User: The target is a LysM domain-containing protein from Ophiocordyceps australis.

Target sequence: MRVISFLLGVAALGSAAPSAPKPLATLYTVRNYDGDAFPMYESGKCVDLPTLFSHNIESINLAKGVKCRLYYVPKCVPVDYYNEFTKNETFIDNPVWEAARCYSS

Starting antibody Fv, with heavy (HC) and light (LC) chains each numbered sequentially: VH: EVKLVESGGGLVQPGGSRKLSCAASGFTVSSYVMAWVRQAPGKGPEWVAFIFPNAKNIYYADTVTGRFTISRENAKNTLYLEMSSLRSEDTAMYYCARGDKKTNQASIFAYWGQGTSVTVSS VL: DVVMTQTPLSLPVSLGDQASISCRSSQSLVDDEGETYLHWYLQKPGQSPKLLIYKGSNRYSGVPDRFSGSGSGTDFTLKISRVEAEDLGVYFCSQSYRFLGTFGGGTKLEIK

Structure prediction before any mutation:
Amino acid sequence: MRVISFLLGVAALGSAAPSAPKPLATLYTVRNYDGDAFPMYESGKCVDLPTLFSHNIESINLAKGVKCRLYYVPKCVPVDYYNEFTKNETFIDNPVWEAARCYSS
Amino acid sequence: EVKLVESGGGLVQPGGSRKLSCAASGFTVSSYVMAWVRQAPGKGPEWVAFIFPNAKNIYYADTVTGRFTISRENAKNTLYLEMSSLRSEDTAMYYCARGDKKTNQASIFAYWGQGTSVTVSS
Amino acid sequence: DVVMTQTPLSLPVSLGDQASISCRSSQSLVDDEGETYLHWYLQKPGQSPKLLIYKGSNRYSGVPDRFSGSGSGTDFTLKISRVEAEDLGVYFCSQSYRFLGTFGGGTKLEIK
Repeated sequence: MRVISFLLGVAALGSAAPSAPKPLATLYTVRNYDGDAFPMYESGKCVDLPTLFSHNIESINLAKGVKCRLYYVPKCVPVDYYNEFTKNETFIDNPVWEAARCYSS
Repeated sequence: EVKLVESGGGLVQPGGSRKLSCAASGFTVSSYVMAWVRQAPGKGPEWVAFIFPNAKNIYYADTVTGRFTISRENAKNTLYLEMSSLRSEDTAMYYCARGDKKTNQASIFAYWGQGTSVTVSS
Repeated sequence: DVVMTQTPLSLPVSLGDQASISCRSSQSLVDDEGETYLHWYLQKPGQSPKLLIYKGSNRYSGVPDRFSGSGSGTDFTLKISRVEAEDLGVYFCSQSYRFLGTFGGGTKLEIK
């Protein structure tokens, strides 16, 4: 067993940059999962959409069992003032949201 | 100077129709959340309808859904409320209101017009 | 769905008095980040409501510092340290935590 192989095994495997965690969902600015991508990672966390994505989400790709709530105003408040998505959306005709919160199953 | 002027109220019989107008000046009506809010005599205000800068985001109170229509005409900088199938419980002062960037909330409105009165009576 | 209850319904005062107005909601108006979605309006006779306090304790522009808002959860208070004639009218609390938003029934501040 090479010493470099163990250090590379730990350092290269441990220092091979951990791939980005799988997102719960990804919000896209163009239909059919195209354009700029905004990944959602944390279950139950409210995320205000950056300017590029505000009123500009045209498609949504959800991981299995995930649901996302897209809110009409920042800070996910009012807490019941959203559209809920439980399946992939290939085109959203009139995107209008300022914030999002996604939930894993 | 932000100014909102409502018009088009008056006496109407049950089942009748009315179209209210709100002329806006000092700002562009399409850049803000705009609302109609009503207040029956001796009562607290009640939100009626909201229209967002994207005019396809339109919301109504359950008490008026299917009977009232909010709209705006950007060229005239004017907000409208079309009311149909009017009932005695729609009797109120009707105010036009504008959202404020500082409060950044759909139901927090700093700017209100002086109102136009609608009375539904036989 | 959110019921807003104001007390008292009428509050007679002399000019210069302190005044305290209570608002209670049927459910918490505080979000997970501690923000409060309770607001106060004043409607003077013959006028439309005017925003006084937003998000629990923030005075809107041009509102005198004799007005203060406090409270959390379901219980909120508006205080006026020295009542002036221009403060007379009906005070409404409102919530924006749940859609569409609701108002309290009002508290009339009037001269004794």

Every structure and outcome here is a computed prediction, not a laboratory measurement.

Is predicted binding worse or better with HC T103K, HC A106F and LC F99M?

Reply: Better, so this mutant becomes the running best. In CDR-H3, A106 has no stable contact, whereas the larger F106 reaches target V73 and P78, a good nonpolar match. HC 103 stays off the target either way. In CDR-L3, M99 keeps the phenylalanine's contacts with target P78 and Y81 and its backbone hydrogen bond to D80. The new ring is a plausible cause, but no change is isolated.

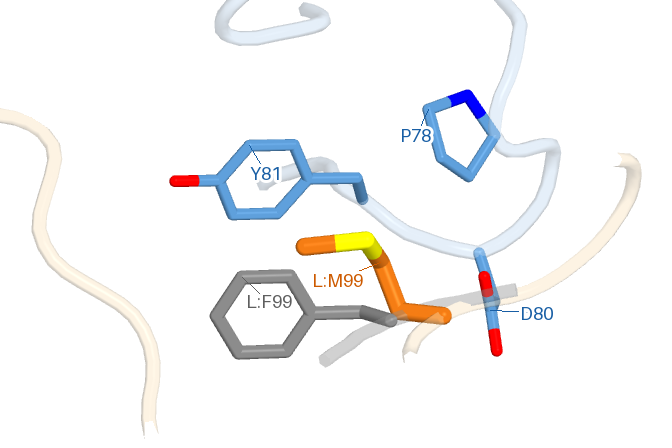
LC F99M beside target P78, D80 and Y81, with the old side chain gray, the new one orange and the target blue. In every panel, a dashed line is a polar contact in that particular model; the description keeps to bonds found in a majority of the models.

User: Suppose someone swaps in HC N57Y and LC M99I. Is that a predicted upgrade?

Reply: No, a large downgrade. HC N57, in CDR-H2, grazes target Y72, and LC M99 lies against P78 and Y81. The mutant cannot be placed reliably, so its contacts are unknown. Tyrosine's bulk or isoleucine's branching might fit poorly.

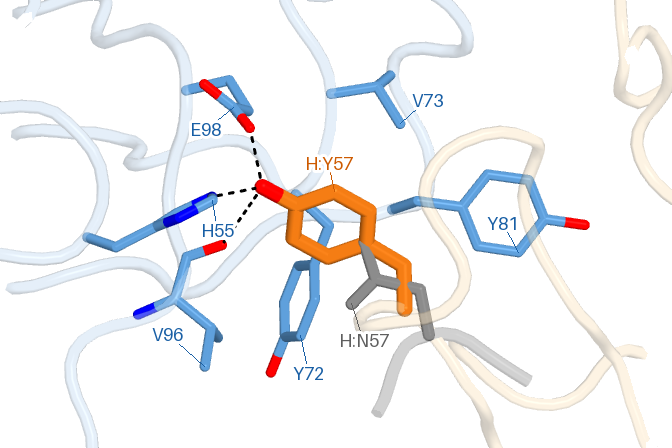
HC N57Y with target H55, Y72, V73, Y81, V96 and E98.

User: Is the mutant with HC F52S, LC D32N and LC Y37K a stronger predicted binder than the running best?

Reply: No, far weaker, with no trustworthy pose. HC F52 in CDR-H2 normally rests on target Y81, while in CDR-L1, D32 forms a salt bridge with target R101 and Y37 covers V77. Two rings and a negative charge go at once, and any of those losses could matter.

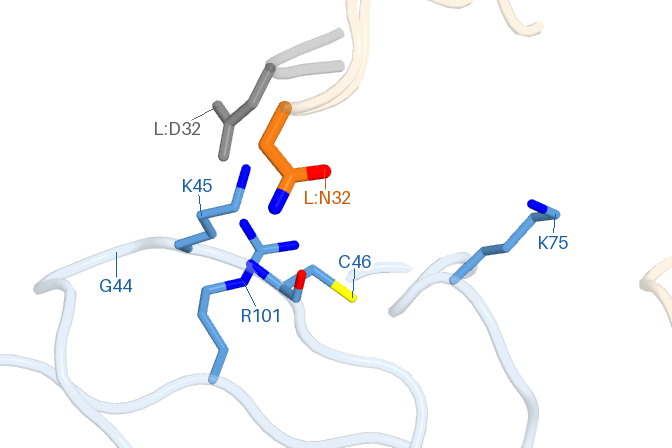
LC D32N, overlaid on the earlier pose, with target G44, K45, C46, K75 and R101.

User: Does predicted binding get worse or better with HC Q105D, LC D32S and LC R98W?

Reply: Worse. LC S32 loses the salt bridge to target R101, and HC D105 loses the glutamine's faint touch on P74. LC W98, in CDR-L3, meets target V79 and D80 as arginine does, but without a positive charge. The pose shifts: HC F52 leaves target Y81, while HC N57 hydrogen-bonds to target E98, and HC Y59 gains contact with V73 and a bond to Y72's backbone. Those gains apparently fail to compensate.

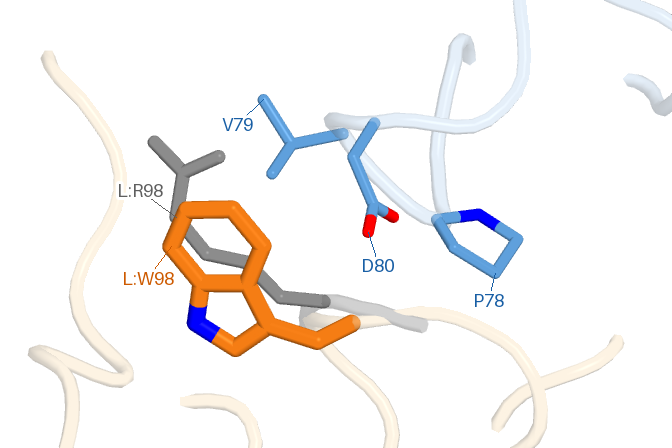
LC R98W with target P78, V79 and D80.

User: Would HC Y59D alone be a predicted upgrade?

Reply: Yes, and it joins the running best. The CDR-H2 tyrosine simply leans on target Y81. Aspartate keeps that contact and adds a hydrogen bond. A carboxylate is a good acceptor for a tyrosine hydroxyl, which may explain the gain.

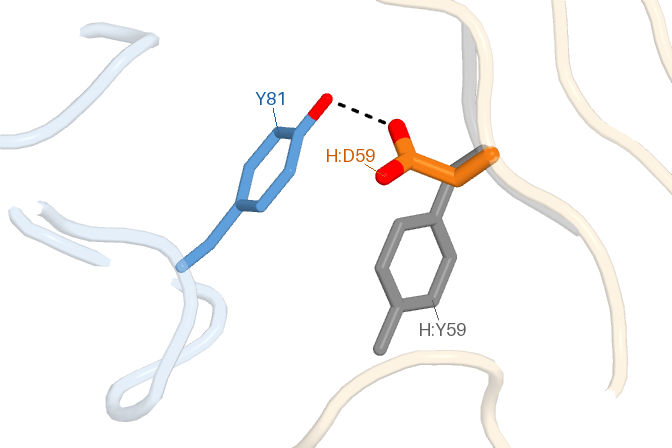
HC Y59D beside target Y81.

User: Is the HC S30K, HC I108V mutant predicted to bind more strongly than the running best?

Reply: No, about equally, so neither change is kept. Position 30 in CDR-H1 and position 108 in CDR-H3 make no lasting contact with the target before or after, which fits the flat result.

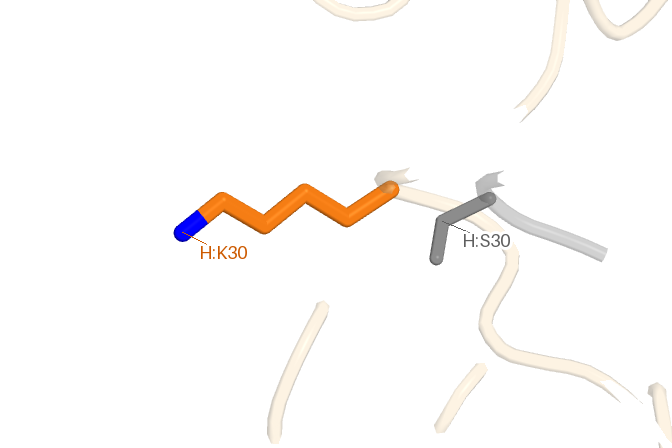
HC S30K, with no target residue near enough to draw.

User: Is predicted binding worse or better with HC N57H and LC D31G?

Reply: Better, and both are carried forward. HC H57 sits against target Y72 as asparagine does, and its small polar ring may suit that aromatic neighbor. LC G31, in CDR-L1, gives up a glancing contact with target V77, and HC Q105 comes away from P74. With no new partner gained, the contacts don't reveal which change helps.

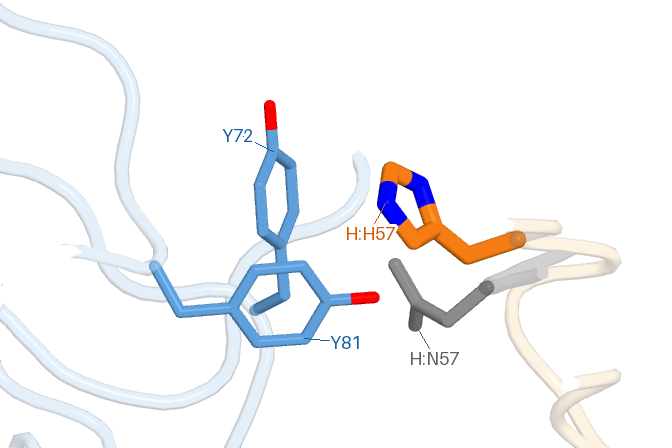
HC N57H with target Y72 and Y81.

User: Suppose HC D59Y goes in with LC L100P. Is an upgrade expected?

Reply: No, more of a wash, so the running best stands. Restoring HC Y59 keeps the contact with target Y81 but drops the hydrogen bond. LC 100, in CDR-L3, is off the target as leucine or proline. Either the bond matters less in this background or the proline offsets its loss.

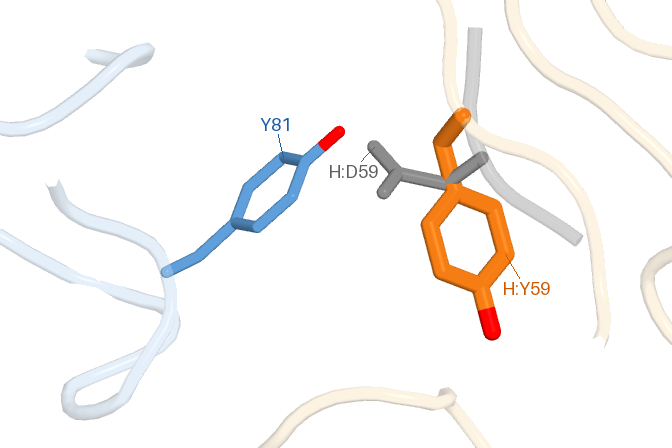
HC D59Y beside target Y81.

User: Do HC F106Y, LC Y37D and LC Y97D make a stronger predicted binder?

Reply: No, a weaker one, in a different pose. In the running best, HC F106 meets target P78, LC Y37 covers V77, and LC Y97 in CDR-L3 lies on V79, with a hydrogen bond between their backbones. In the mutant, HC Y106 meets target D36, and the aspartates only brush the target's N terminus. Charged groups probably suit the valine-rich loop poorly.

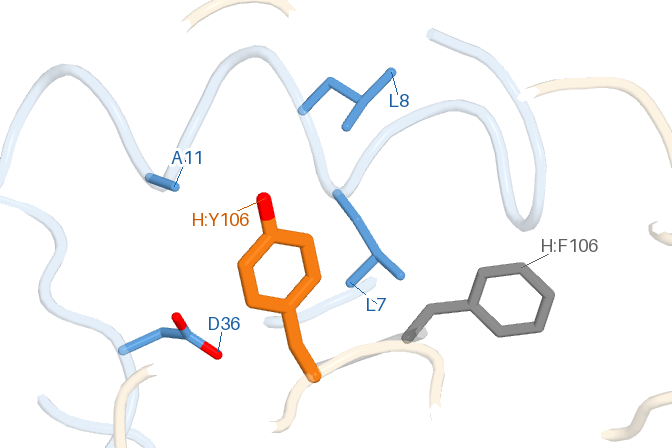
HC F106Y, with the old binder overlaid on the new pose, near target L7, L8, A11 and D36.

User: Is predicted binding worse or better with just LC D32L?

Reply: Far worse. Leucine still touches target R101 but cannot form the salt bridge. As a lone change, it points to the charge pairing as important, consistent with the poor showing of the mutants carrying asparagine or serine here.

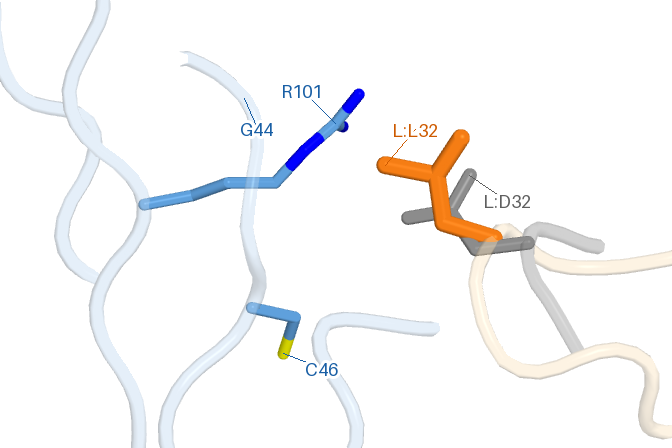
LC D32L with target G44, C46 and R101.

User: Would swapping in LC S96T be a predicted upgrade?

Reply: No, it makes little difference and isn't kept. Serine and threonine both skim target V77 and P78 from CDR-L3, so the extra methyl seems tolerated. HC F52 picks up target Y72 without evident benefit.

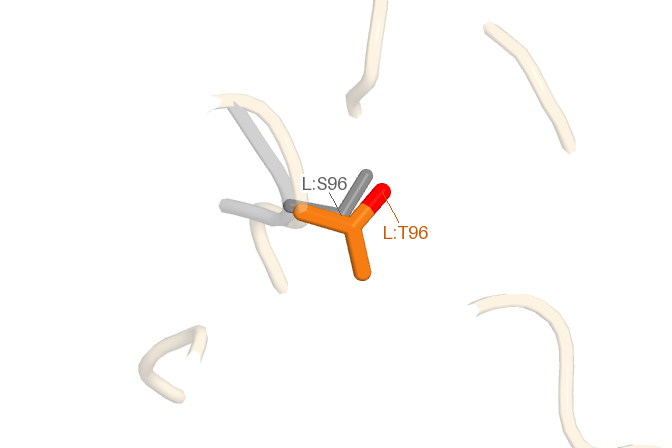
LC S96T, with no target residue close enough to show.

User: Is the LC R98I mutant a stronger predicted binder than the running best?

Reply: No, weaker. Arginine lies along target V79 and D80, while isoleucine keeps only D80. LC E33 gains a salt bridge to target K75, and LC Y97 gains V77, yet the design still slips. Arginine's reach and its positive charge near D80 may both help, although no salt bridge is modelled there.

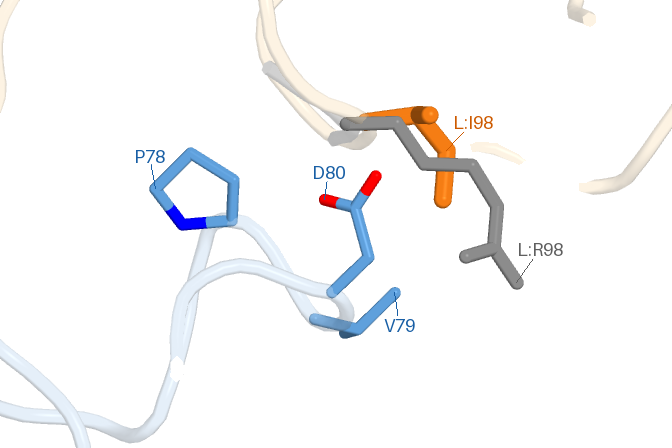
LC R98I with target P78, V79 and D80.

User: With HC N54Y, HC F106L and LC S96Y, is predicted binding worse or better?

Reply: Far worse, and the pose shifts. HC L106 loses the ring's hold on target P78, which LC Y96 now presses against. HC 54, in CDR-H2, trades a slight touch on target H55 for one on N94. HC D59 loses its hydrogen bond to target Y81, and HC F52 moves from V73 to Y72. LC E33 pairs with target K75, but that does not rescue it. The smaller leucine or either bulky tyrosine could be responsible.

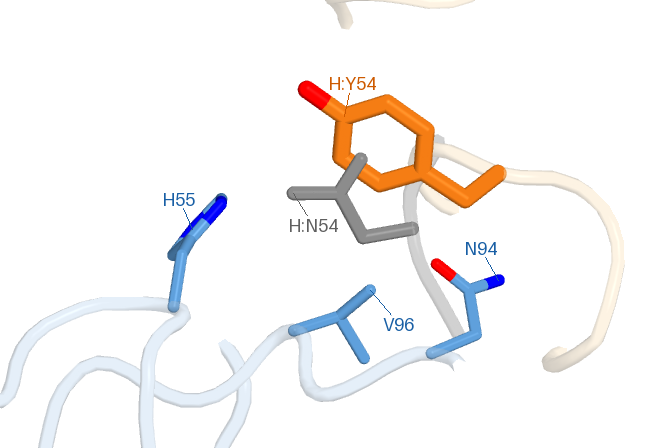
HC N54Y, with the old binder overlaid on the new pose, near target H55, N94 and V96.

User: Suppose someone introduces LC E33L and LC R98L. Is that a predicted upgrade?

Reply: No, a large downgrade, with no dependable placement on the target. LC E33, in CDR-L1, sits at the edge of target K75, and LC R98 lies against V79 and D80. Each leucine removes a charge near an opposite one, which plausibly hurts.

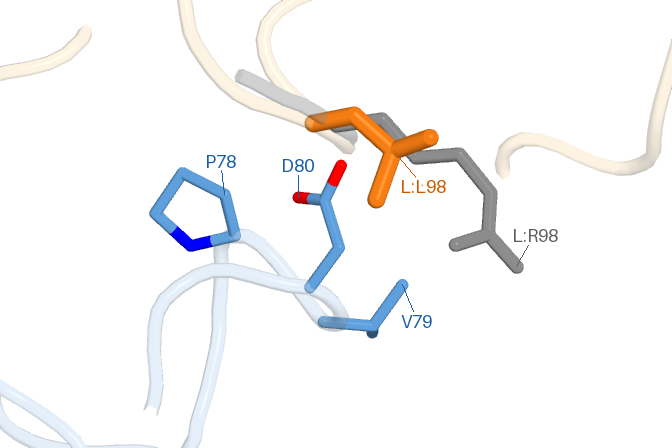
LC R98L, overlaid on the earlier pose, with target P78, V79 and D80.

User: Is the mutant with HC S107G, HC I108V and LC L100P predicted to bind more strongly?

Reply: Yes, far more strongly, and it becomes the running best. None of these positions holds the target before or after. Elsewhere, HC F52 gains target Y72, HC F106 gains Y81, and LC E33 forms a salt bridge with K75. Glycine's flexibility and proline's rigidity may help CDR-H3 and CDR-L3 settle. HC I108V and LC L100P each appear in earlier neutral mutants, so HC S107G or the combination could be responsible.

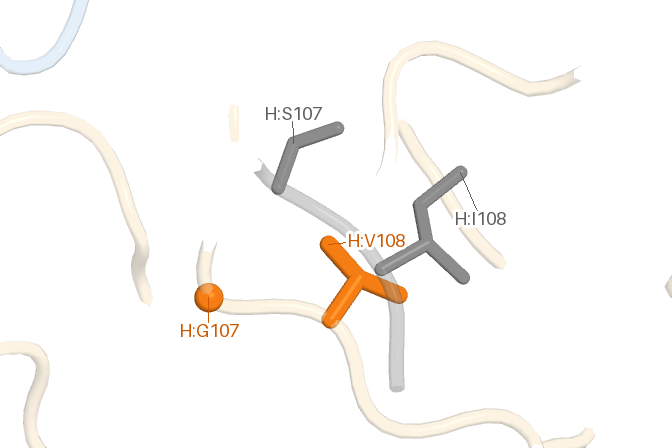
HC S107G and I108V, with the old binder overlaid on the new pose and no target residue near enough to draw.

User: Is predicted binding worse or better with HC H57W?

Reply: Far worse. Tryptophan keeps the histidine's contact with target Y72 and its hydrogen bond to Y81, and even reaches V96. But HC F52 loses target Y81, and HC K56 loses N94. The large ring seems to disturb its CDR-H2 neighbors, which also fits the poor result for the mutant with tyrosine here.

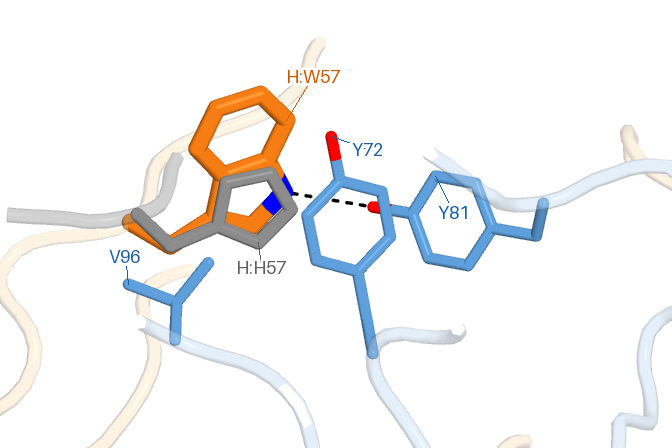
HC H57W with target Y72, Y81 and V96.

User: Would LC Y97L with LC R98E be a predicted upgrade?

Reply: No, a large downgrade. LC L97 keeps the contact and backbone hydrogen bond with target V79 but loses the tyrosine's reach to V77. LC E98 still meets target V79 and D80, now putting a negative charge beside D80. Repulsion and reduced coverage may both contribute.

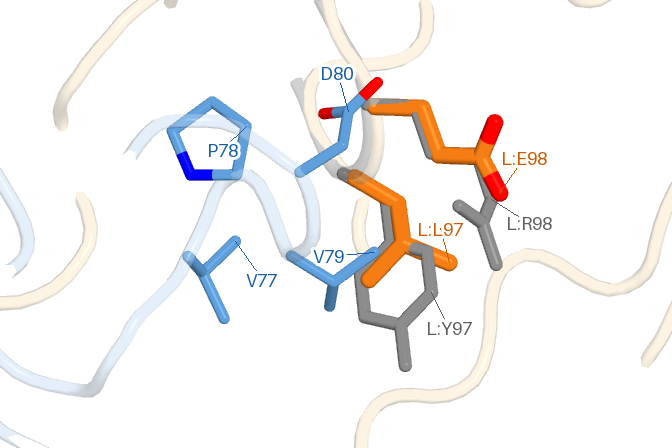
LC Y97L and R98E with target V77, P78, V79 and D80.

User: Which design is best overall?

Reply: The one carrying HC T103K, N57H, Y59D, A106F, S107G and I108V with LC D31G, F99M and L100P. It is predicted to bind far better than the start, with a confidently modelled interface.

Its sequence: VH: EVKLVESGGGLVQPGGSRKLSCAASGFTVSSYVMAWVRQAPGKGPEWVAFIFPNAKHIDYADTVTGRFTISRENAKNTLYLEMSSLRSEDTAMYYCARGDKKKNQFGVFAYWGQGTSVTVSS VL: DVVMTQTPLSLPVSLGDQASISCRSSQSLVGDEGETYLHWYLQKPGQSPKLLIYKGSNRYSGVPDRFSGSGSGTDFTLKISRVEAEDLGVYFCSQSYRMPGTFGGGTKLEIK

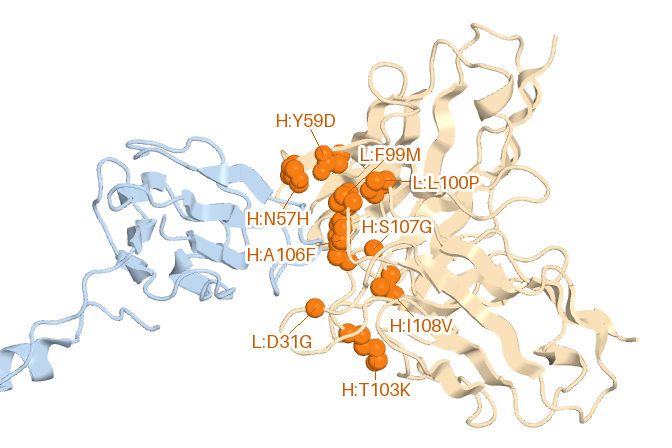
The whole final complex, with the target pale blue, the binder pale orange and side chains that differ from the start as orange spheres.

User: What does this target want from a binder?

Reply: The predictions favor covering the target loop from Y72 to Y81 with aromatic and nonpolar side chains. HC F52 and F106 share target V73 and Y81 and extend to Y72 and P78, respectively. LC Y37 and Y97 cover the valines V77 and V79, and LC M99 meets P78 and Y81. The backbones of LC 97 and 99 add hydrogen bonds to target V79 and D80.

Around that core, they favor matched polar groups: an acid at LC 32 for target R101, arginine at LC 98 beside D80, and compact hydrogen-bonding residues at HC 57 and 59 for Y81. LC E33 pairs with target K75, though that bridge also appears in poorer mutants. Just off the interface, HC G107, HC V108 and LC P100 are favored as a set.

The clearest things to avoid are removing the charge at LC 32, replacing LC R98 and putting a large ring at HC 57. Combined changes also argue against shrinking the core aromatics or making them charged.